Designing a minibinder against a Nocardia DUF1579 protein

The chemical problem at this site was to satisfy charged and greasy groups side by side. The target, a DUF1579 domain-containing protein from Nocardia, presented arginines and acidic residues among phenylalanines and prolines, so a binder had to cover nonpolar surface without leaving nearby charges unpaired. Nothing here came from a binding experiment: every structure and outcome was predicted.

Target sequence: MAAQLVELGVLVGTWEVNSPQFPGPPGRTVVEWLADGAYLLLRDTVPEPGPSGTWVIGADDDEQGLTVLHHDERGVSRVYRSAFGGGHWRVWRDAPGFSQRFTATLDETGTTLRGAWETSADGARWEHDFDLIYRRIG

Starting binder: GERKYKRVTVVYNAKYDPEEGIVKGELLSITDEKLRKYVEHIVGKHLAKNPYEAAKINVNHLKEVLAARNVKVKVEGDGKEATVTITFEVPE

Predicted complex (target, then binder):
């Protein structure tokens, strides 16, 4: 098993999720191991208008990084790349006109994960999109 | 189950700010008030050199964030300021 996937397992548990840019009731993310530790599943429940969905995260074939399979209630299917180490989590996707990246840092107690999504129309210049703050509740 | 779609029309003003190198958008009207805060966020500002470039970015964000389809855009103005109308469909 790739070391990054094992390390990402520190996120296993239940989290409440808020975004300062979208005030309202919190979302919830449940993180659990699948297939006897082969994959992580993140299950997001988000207040309307959503979208709720899932990430299945596994090691790349060459074990150099992580692959995220995204599916949500809009019918959207996306593949992201990911890396994790030292409490720093990166998730990204390069696509024409709408590249995305997420960076987050887990605090020393493992109870608050603070992250932000950014987008790029040209793959070179990046703009902040929104923040996500996860707080562990289980 | 079968997904139903609703039509949404958005009108916003776009203005290029040369000091910041951004186009700022101000939502003027939207036919689905439940989406107001998301659309305000989407059109609010982008790194772009004119309202037309920013409108292309907004279209991509509508598609990627709201799963919008059948997006049609009308830009009326010049390279510094424009009124933009976008009509699109989103899942109900």
């Amino acid at each position: 098993m790739a070391a990054q996937l094992v390390e990402l397992g520190v996120l296993v548990g239940t989290w409440e999720v808020n975004s300062p840019q979208f005030p309202g009731p919190p979302g919830r993310t449940v993180v659990e191991w699948l297939a006897d530790g082969a994959y992580l599943l993140l299950r997001d429940t988000v207040p309307e208008p959503g979208p709720s969905g899932t990430w299945v995260i596994g090691a790349d074939d060459d074990e150099q990084g992580l692959t995220v399979l995204h599916h949500d209630e809009r019918g959207v299917s996306r593949v992201y790349r990911s890396a994790f180490g030292g409490g720093h989590w990166r998730v990204w996707r390069d696509a024409p006109g709408f590249s995305q990246r997420f960076t987050a840092t887990l605090d020393e107690t493992g109870t608050t994960l603070r992250g932000a999504w950014e987008t790029s129309a040209d793959g070179a210049r990046w703009e902040h999109d929104f923040d996500l703050i996860y707080r562990r509740i289980g | 189950g079968e997904r139903k779609y609703k039509r949404v029309t958005v009108v916003y003003n776009a203005k290029y700010d040369p000091e910041e190198g951004i186009v700022k958008g101000e939502l003027l009207s939207i036919t689905d008030e439940k989406l107001r805060k998301y659309v305000e966020h989407i059109v609010g500002k982008h790194l772009a050199k004119n309202p037309y470039e920013a409108a292309k970015i907004n279209v991509n964000h509508l598609k990627e964030v709201l799963a919008a389809r059948n997006v049609k855009v009308k830009v009326e103005g010049d390279g510094k300021e424009a009124t933009v109308t976008i009509t699109f469909e989103v899942p109900e």

The 92-residue minibinder met the target through two helices, a strand and nearby loops. Each mutant was built on the best design so far and compared with it. Below, edited positions belong to the binder, and the residues they contact belong to the target.

1. The first mutant combined E53D, H61N and E64I in helix 2. Glu53 had grazed Arg125, and His61 had rested against Phe98 and Thr119. Glu64 had paired with Arg78, leaned on Phe98 and made backbone hydrogen bonds with Arg74 and Arg78. The calculation strongly disfavored this mutant and found no reliable binding mode. Removing a ring and an acid together may have undone the helix's grip.

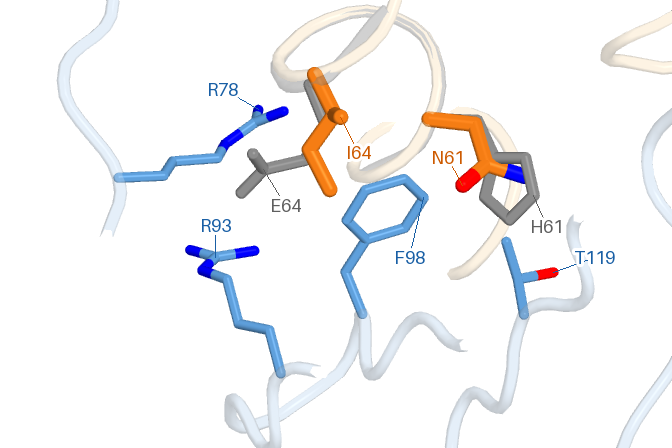
E64I and H61N laid onto the earlier pose near Arg78, Arg93, Phe98 and Thr119, with old side chains gray, new ones orange and target residues blue. Throughout, dashed lines are the polar contacts of just the one model drawn; only those that persist from model to model count as bonds in the text.

2. E53M and I57V changed the light contact with Arg125 and the isoleucine lying against Ala121. The result was expected to be a weaker binder. Met53 found no lasting partner and Val57 only brushed Ala121, although the binder's Asn60 reached Phe98. Valine was perhaps too short to cover so small a side chain.

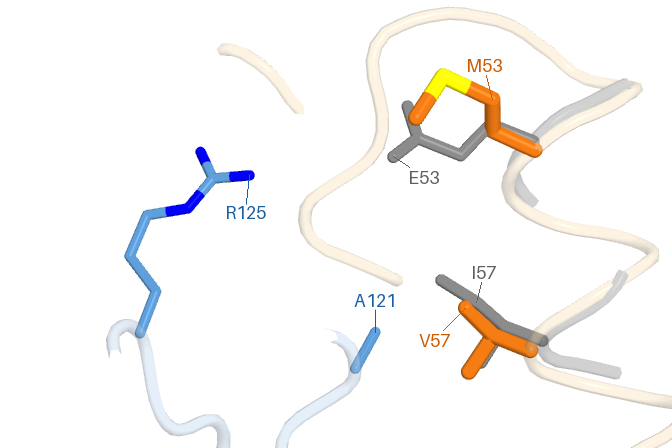
I57V and E53M beside the target's Ala121 and Arg125.

3. R3Q, H61R and E64S came next. Arg3 had lain against Arg74 and hydrogen-bonded to the Glu73 backbone, while His61 and Glu64 shared Phe98. A much weaker binder was expected, and its placement was uncertain. Losing an acid and adding a base near the target's arginines plausibly spoiled the charge match.

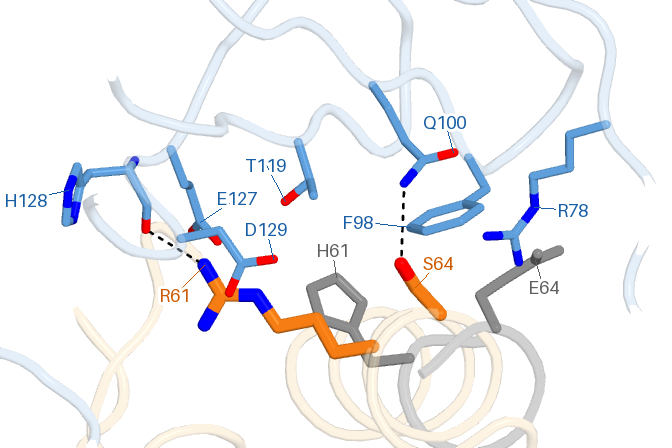
E64S and H61R among target residues including Arg78, Phe98, Thr119 and Asp129.

4. H41V was paired with I57K. His41, in helix 1, had nestled against Gln21 and Phe22 and hydrogen-bonded to both the side chain and backbone of Asp129; Ile57 had covered Ala121. The pair was heavily disfavored by the calculation, with no dependable docking. Valine cannot supply histidine's hydrogen bonds, though a charge beside Ala121 may also have hurt.

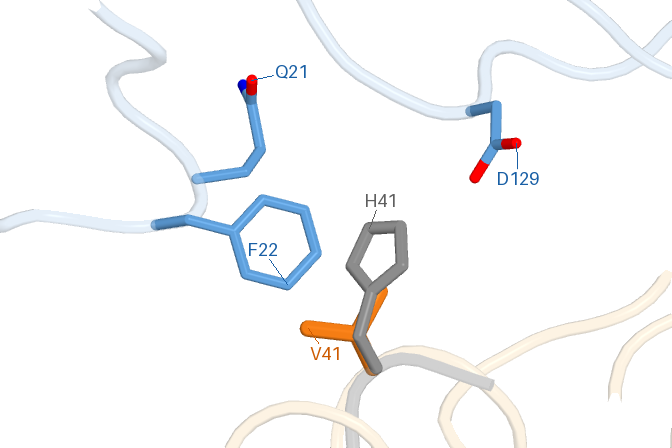
H41V laid onto the earlier pose, with the target's Gln21, Phe22 and Asp129.

5. R3W and H41I replaced the arginine at Glu73 and Arg74 and the histidine bridging Phe22 and Asp129. This mutant was expected to be a far weaker binder and could not be placed reliably. A second aliphatic replacement suggested that position 41 needed polar atoms, but the bulky tryptophan clouded that inference.

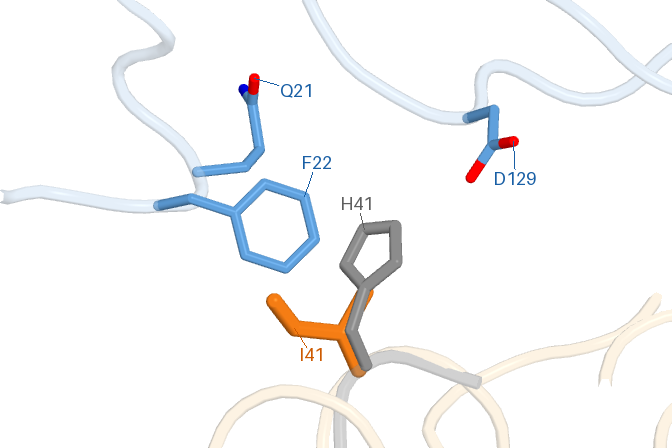
H41I superposed on the earlier pose near the target's Gln21, Phe22 and Asp129.

6. L47E, H61V and E64S altered the leucine of strand 3, which had touched Glu127 and bonded to it through its backbone, along with both helix 2 contacts to Phe98. The calculation disfavored them by a wide margin, leaving the binding mode unresolved. Glu47 might have repelled Glu127, and again positions 61 and 64 had changed together, so their roles could not be separated.

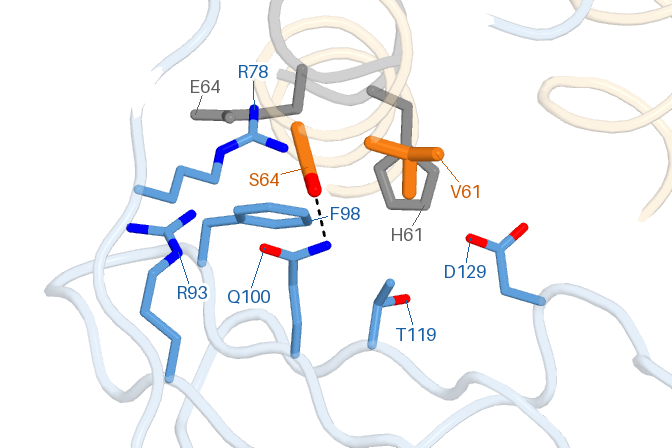
E64S and H61V with target residues including Arg78, Arg93, Phe98 and Thr119.

7. V65I and L66H lay at the end of helix 2, where Val65 had made a backbone hydrogen bond with Arg74 and Leu66 had skimmed that residue. The calculation had no clear preference. Ile65 kept the bond and, like the binder's Asn60, reached Phe98, while His66 stayed marginal. The extra nonpolar contact apparently bought little.

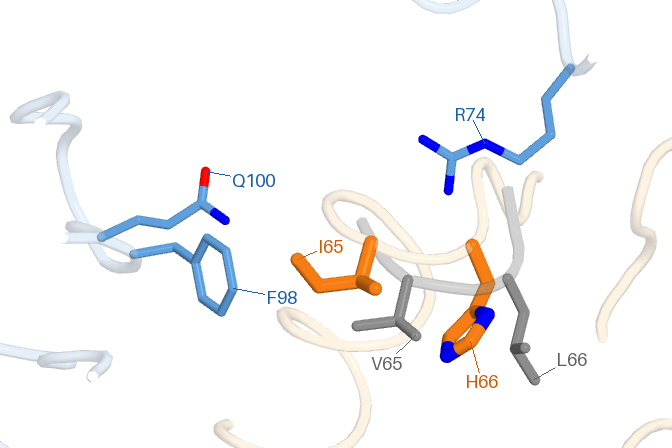
V65I and L66H near the target's Arg74, Phe98 and Gln100.

8. H46R and V65R replaced a histidine that had touched and hydrogen-bonded to Glu127 and the valine whose backbone held Arg74. This mutant was expected to be a stronger binder and became the best design so far. Arg46 formed a salt bridge with Glu127, and Arg65 formed one with Asp129 while keeping its backbone bond. The binder's Leu47 shifted its side chain from Glu127 to Arg125. Pairing the two target acids probably explained the gain, though neither edit was tested alone.

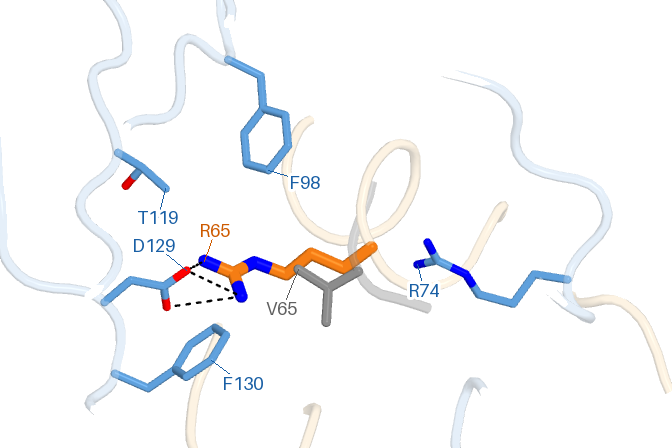
V65R with the target's Arg74, Phe98, Thr119, Asp129 and Phe130.

9. R46K, L47I and R65Y changed the partners of Glu127 and Asp129 and the leucine beside Arg125. The calculation came out strongly against the mutant. Lys46 scarcely reached Glu127, Ile47 leaned on Glu127 instead of Arg125, and Tyr65 touched Phe98 and Asp129, hydrogen-bonding to the latter. That neutral bond seemed a poor exchange for both salt bridges and the backbone bond to Arg74.

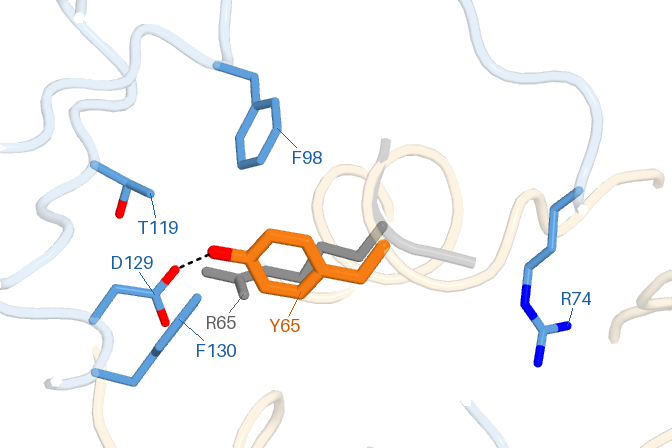
R65Y near the target's Arg74, Phe98, Asp129 and Phe130.

10. Y38W accompanied R46K. Tyr38 had sat against Phe22 and Pro49 and by now also bonded to the Gly50 backbone; Arg46 had paired with Glu127. A weaker binder was expected. Trp38 kept the tyrosine's contacts, but Lys46 again missed the salt bridge, and the binder's His41 and Leu47 slipped off Gln21 and Arg125, respectively. Lysine's shorter reach was a likely cause, though the larger ring may have contributed.

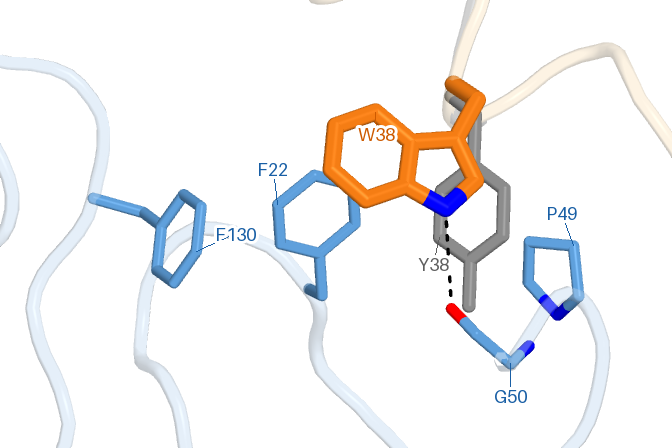
Y38W beside the target's Phe22, Pro49, Gly50 and Phe130.

11. R3K and L66M concerned Arg3, then bonded to the Glu73 and Arg74 backbones and lying against Arg74, and Leu66, which just reached Arg74. Predicted binding was essentially unchanged. Lys3 kept only the Glu73 bond and Met66 remained peripheral, suggesting that Arg3's hold on Arg74 mattered little.

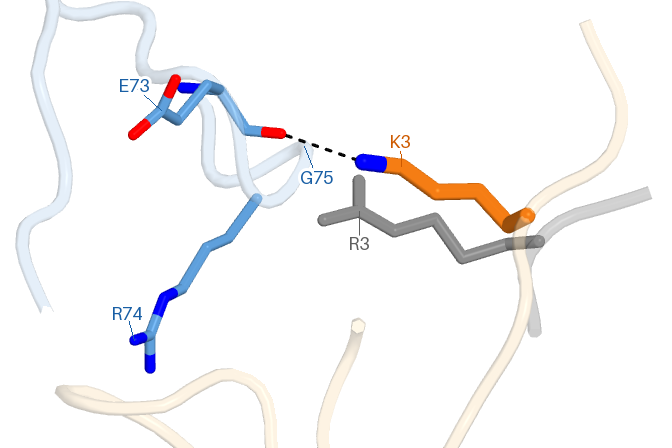
R3K with the target's Glu73, Arg74 and Gly75.

12. K34E, K37L and Y38H all fell in helix 1. Lys34 had brushed Pro49, Lys37 had bonded to the Pro23 backbone, and Tyr38 had contacted Phe22, Pro49 and Gly50. The mutant was neither favored nor disfavored. Glu34 and Leu37 made only glancing contacts, while His38 still covered Phe22 and Pro49. Both lost hydrogen bonds therefore looked dispensable.

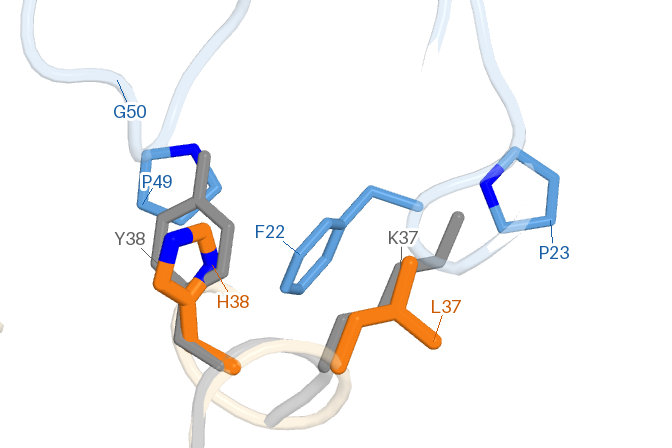
Y38H and K37L near the target's Phe22, Pro23, Pro49 and Gly50.

13. L47V and R65E replaced the leucine against Arg125 and the arginine paired with Asp129. The calculation disfavored the combination. Val47 kept its backbone bond to Glu127 but left Arg125. Glu65 still held Arg74 and touched Phe98, yet put a negative charge near Asp129. That repulsion probably outweighed new contacts from the binder's Lys34 to Glu48 and Ala67 to Arg74.

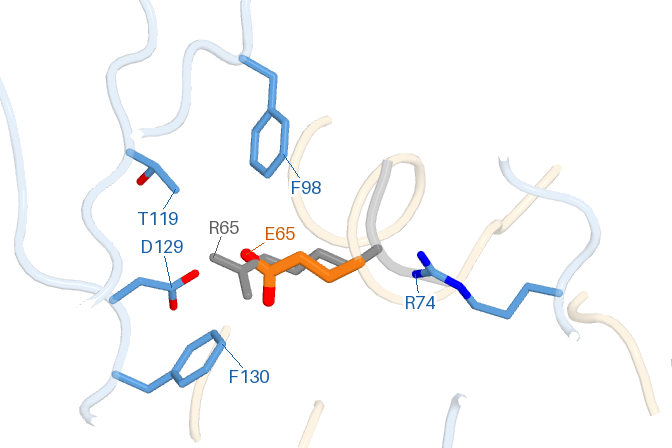
R65E among the target's Arg74, Phe98, Asp129 and Phe130.

14. Y38F removed the hydroxyl from the ring facing Phe22, Pro49 and Gly50, and R65V returned Asp129's partner to valine. The mutant was expected to be a weaker binder. Phe38 touched all three neighbors without a hydrogen bond, and Val65 kept only its backbone bond. Since mutant 12 had tolerated losing the Gly50 bond, the missing salt bridge was the likelier cause.

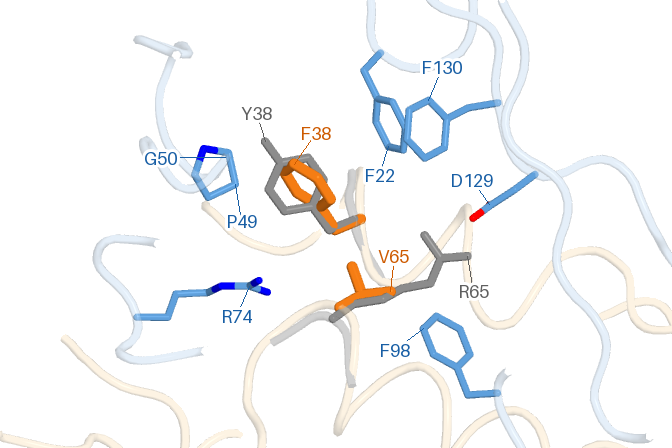
Y38F and R65V with target residues including Phe22, Pro49, Arg74 and Asp129.

15. K37I and R65K replaced the lysine bonded to the Pro23 backbone and the arginine holding Arg74 and Asp129. Favored by the calculation, this became the best design so far. Ile37 settled against Phe22, while Lys65 preserved both of the arginine's interactions and added contact with Phe98. Better cover of either phenylalanine, with the charge pair intact, could account for the gain.

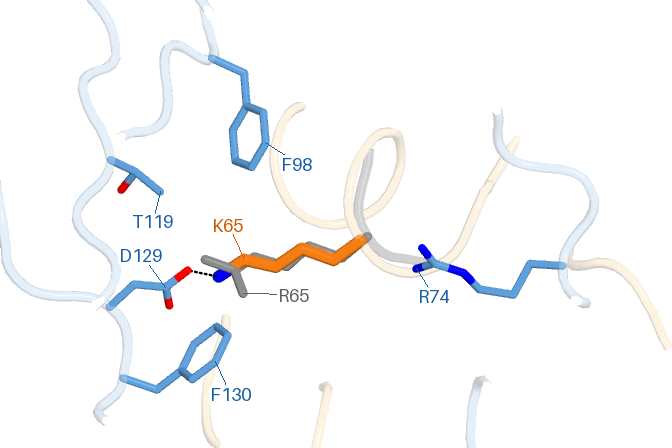
R65K near the target's Arg74, Phe98, Asp129 and Phe130.

16. K34M, I57L and K65P changed a faint contact with Pro49, the cover on Ala121, and the lysine engaging Arg74, Phe98 and Asp129. A much weaker binder was expected. Met34 grazed Glu48, Leu57 hardly met Ala121, and Pro65 traded all of the lysine's partners for Phe130. The binder's Ile37 and Tyr38 also lost contacts. Proline, uncharged and lacking a backbone NH, may have distorted the helix and shifted the whole binder.

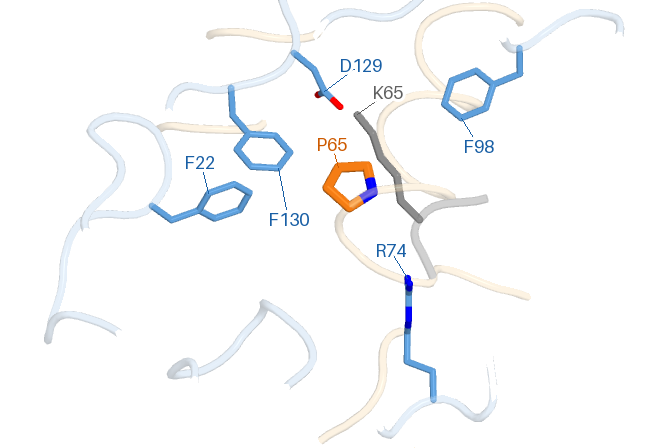
K65P with target residues including Arg74, Phe98, Asp129 and Phe130.

17. Y38M, Y52H and A67I involved the tyrosine at Phe22, Pro49 and Gly50, a tyrosine without a steady partner, and an alanine skimming Arg74 and Val76. The calculation favored this mutant, making it the best design so far. Met38 covered Phe22 and Pro49 without the Gly50 bond, His52 stayed clear of the target, and Ile67 lay against Arg74. In the binder, Leu47 regained side-chain contact with Glu127, while Arg3 lost its Glu73 bond and its packing with Arg74. A closer nonpolar fit at 38 or 67 was a plausible reason.

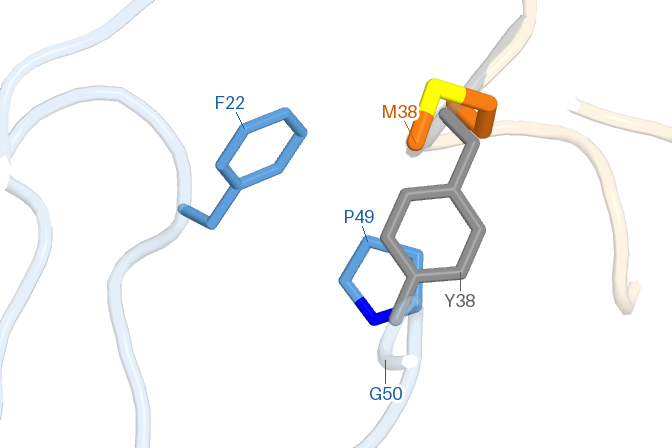
Y38M beside the target's Phe22, Pro49 and Gly50.

18. H41K and E64G replaced the histidine spanning Gln21, Phe22 and Asp129 and the glutamate that now paired with both Arg78 and Arg93, besides contacting Arg74 and Phe98. The mutant was sharply disfavored. Lys41 touched Phe22 and bonded to the Gln21 backbone but missed Asp129, and Gly64 retained only a backbone bond with Arg78. Stripping polar partners from both helices probably caused the drop, and glycine may also have loosened helix 2.

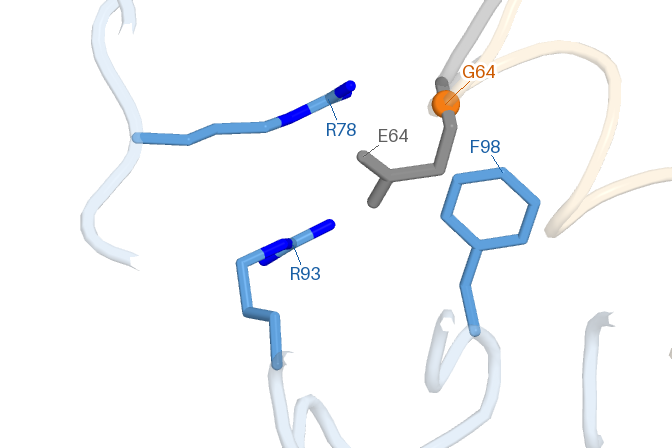
E64G with the target's Arg78, Arg93 and Phe98.

19. P18V and H52D altered residues with no persistent target contact. The mutant was expected to be neither a stronger nor a weaker binder. Neither replacement engaged the target, which likely explained the indifference, and neither was kept.

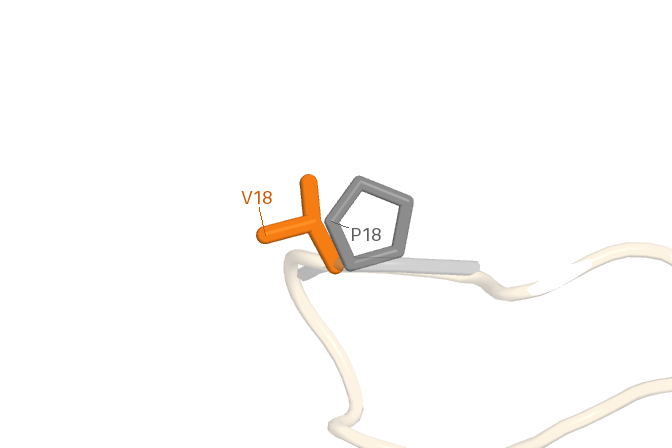
P18V, with no target residue close enough to be drawn.

The best design overall was mutant 17, carrying K37I, Y38M, H46R, Y52H, V65K and A67I relative to the start. It was expected to be a far stronger binder than the starting design, and its interface was modelled with confidence.

Final binder: GERKYKRVTVVYNAKYDPEEGIVKGELLSITDEKLRIMVEHIVGKRLAKNPHEAAKINVNHLKEKLIARNVKVKVEGDGKEATVTITFEVPE

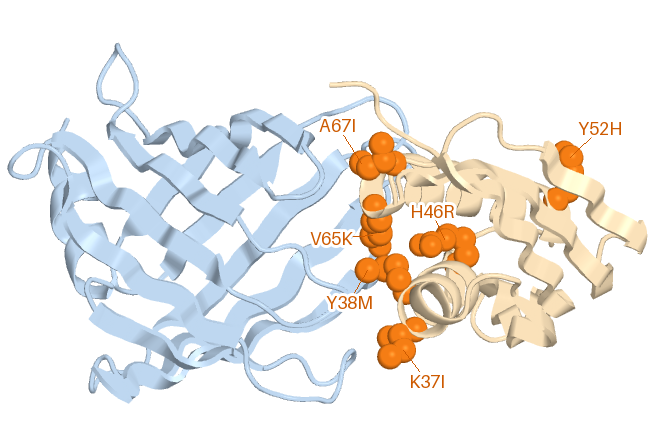
The final complex, with the target pale blue, the binder pale orange and side chains that differ from the start as orange spheres.

Although edits always came in combination, the predictions favored a consistent set of polar partners: binder His41 hydrogen-bonding to the target's Asp129, Glu64 facing Arg78 and Arg93, arginine at 46 reaching Glu127, and lysine or arginine at 65 pairing with Asp129. Around these, they favored close packing from Ile37 and Met38 at the Phe22 and Pro49 patch, Leu47 along Arg125 and Glu127, Ile57 over Ala121, His61 against Phe98 and Thr119, and Ile67 beside Arg74. Binder positions 18, 52 and 66 looked tolerant. The predictions argued against replacing His41 or Glu64, shortening Arg46 to lysine, and putting an acid, a proline or another uncharged residue at 65.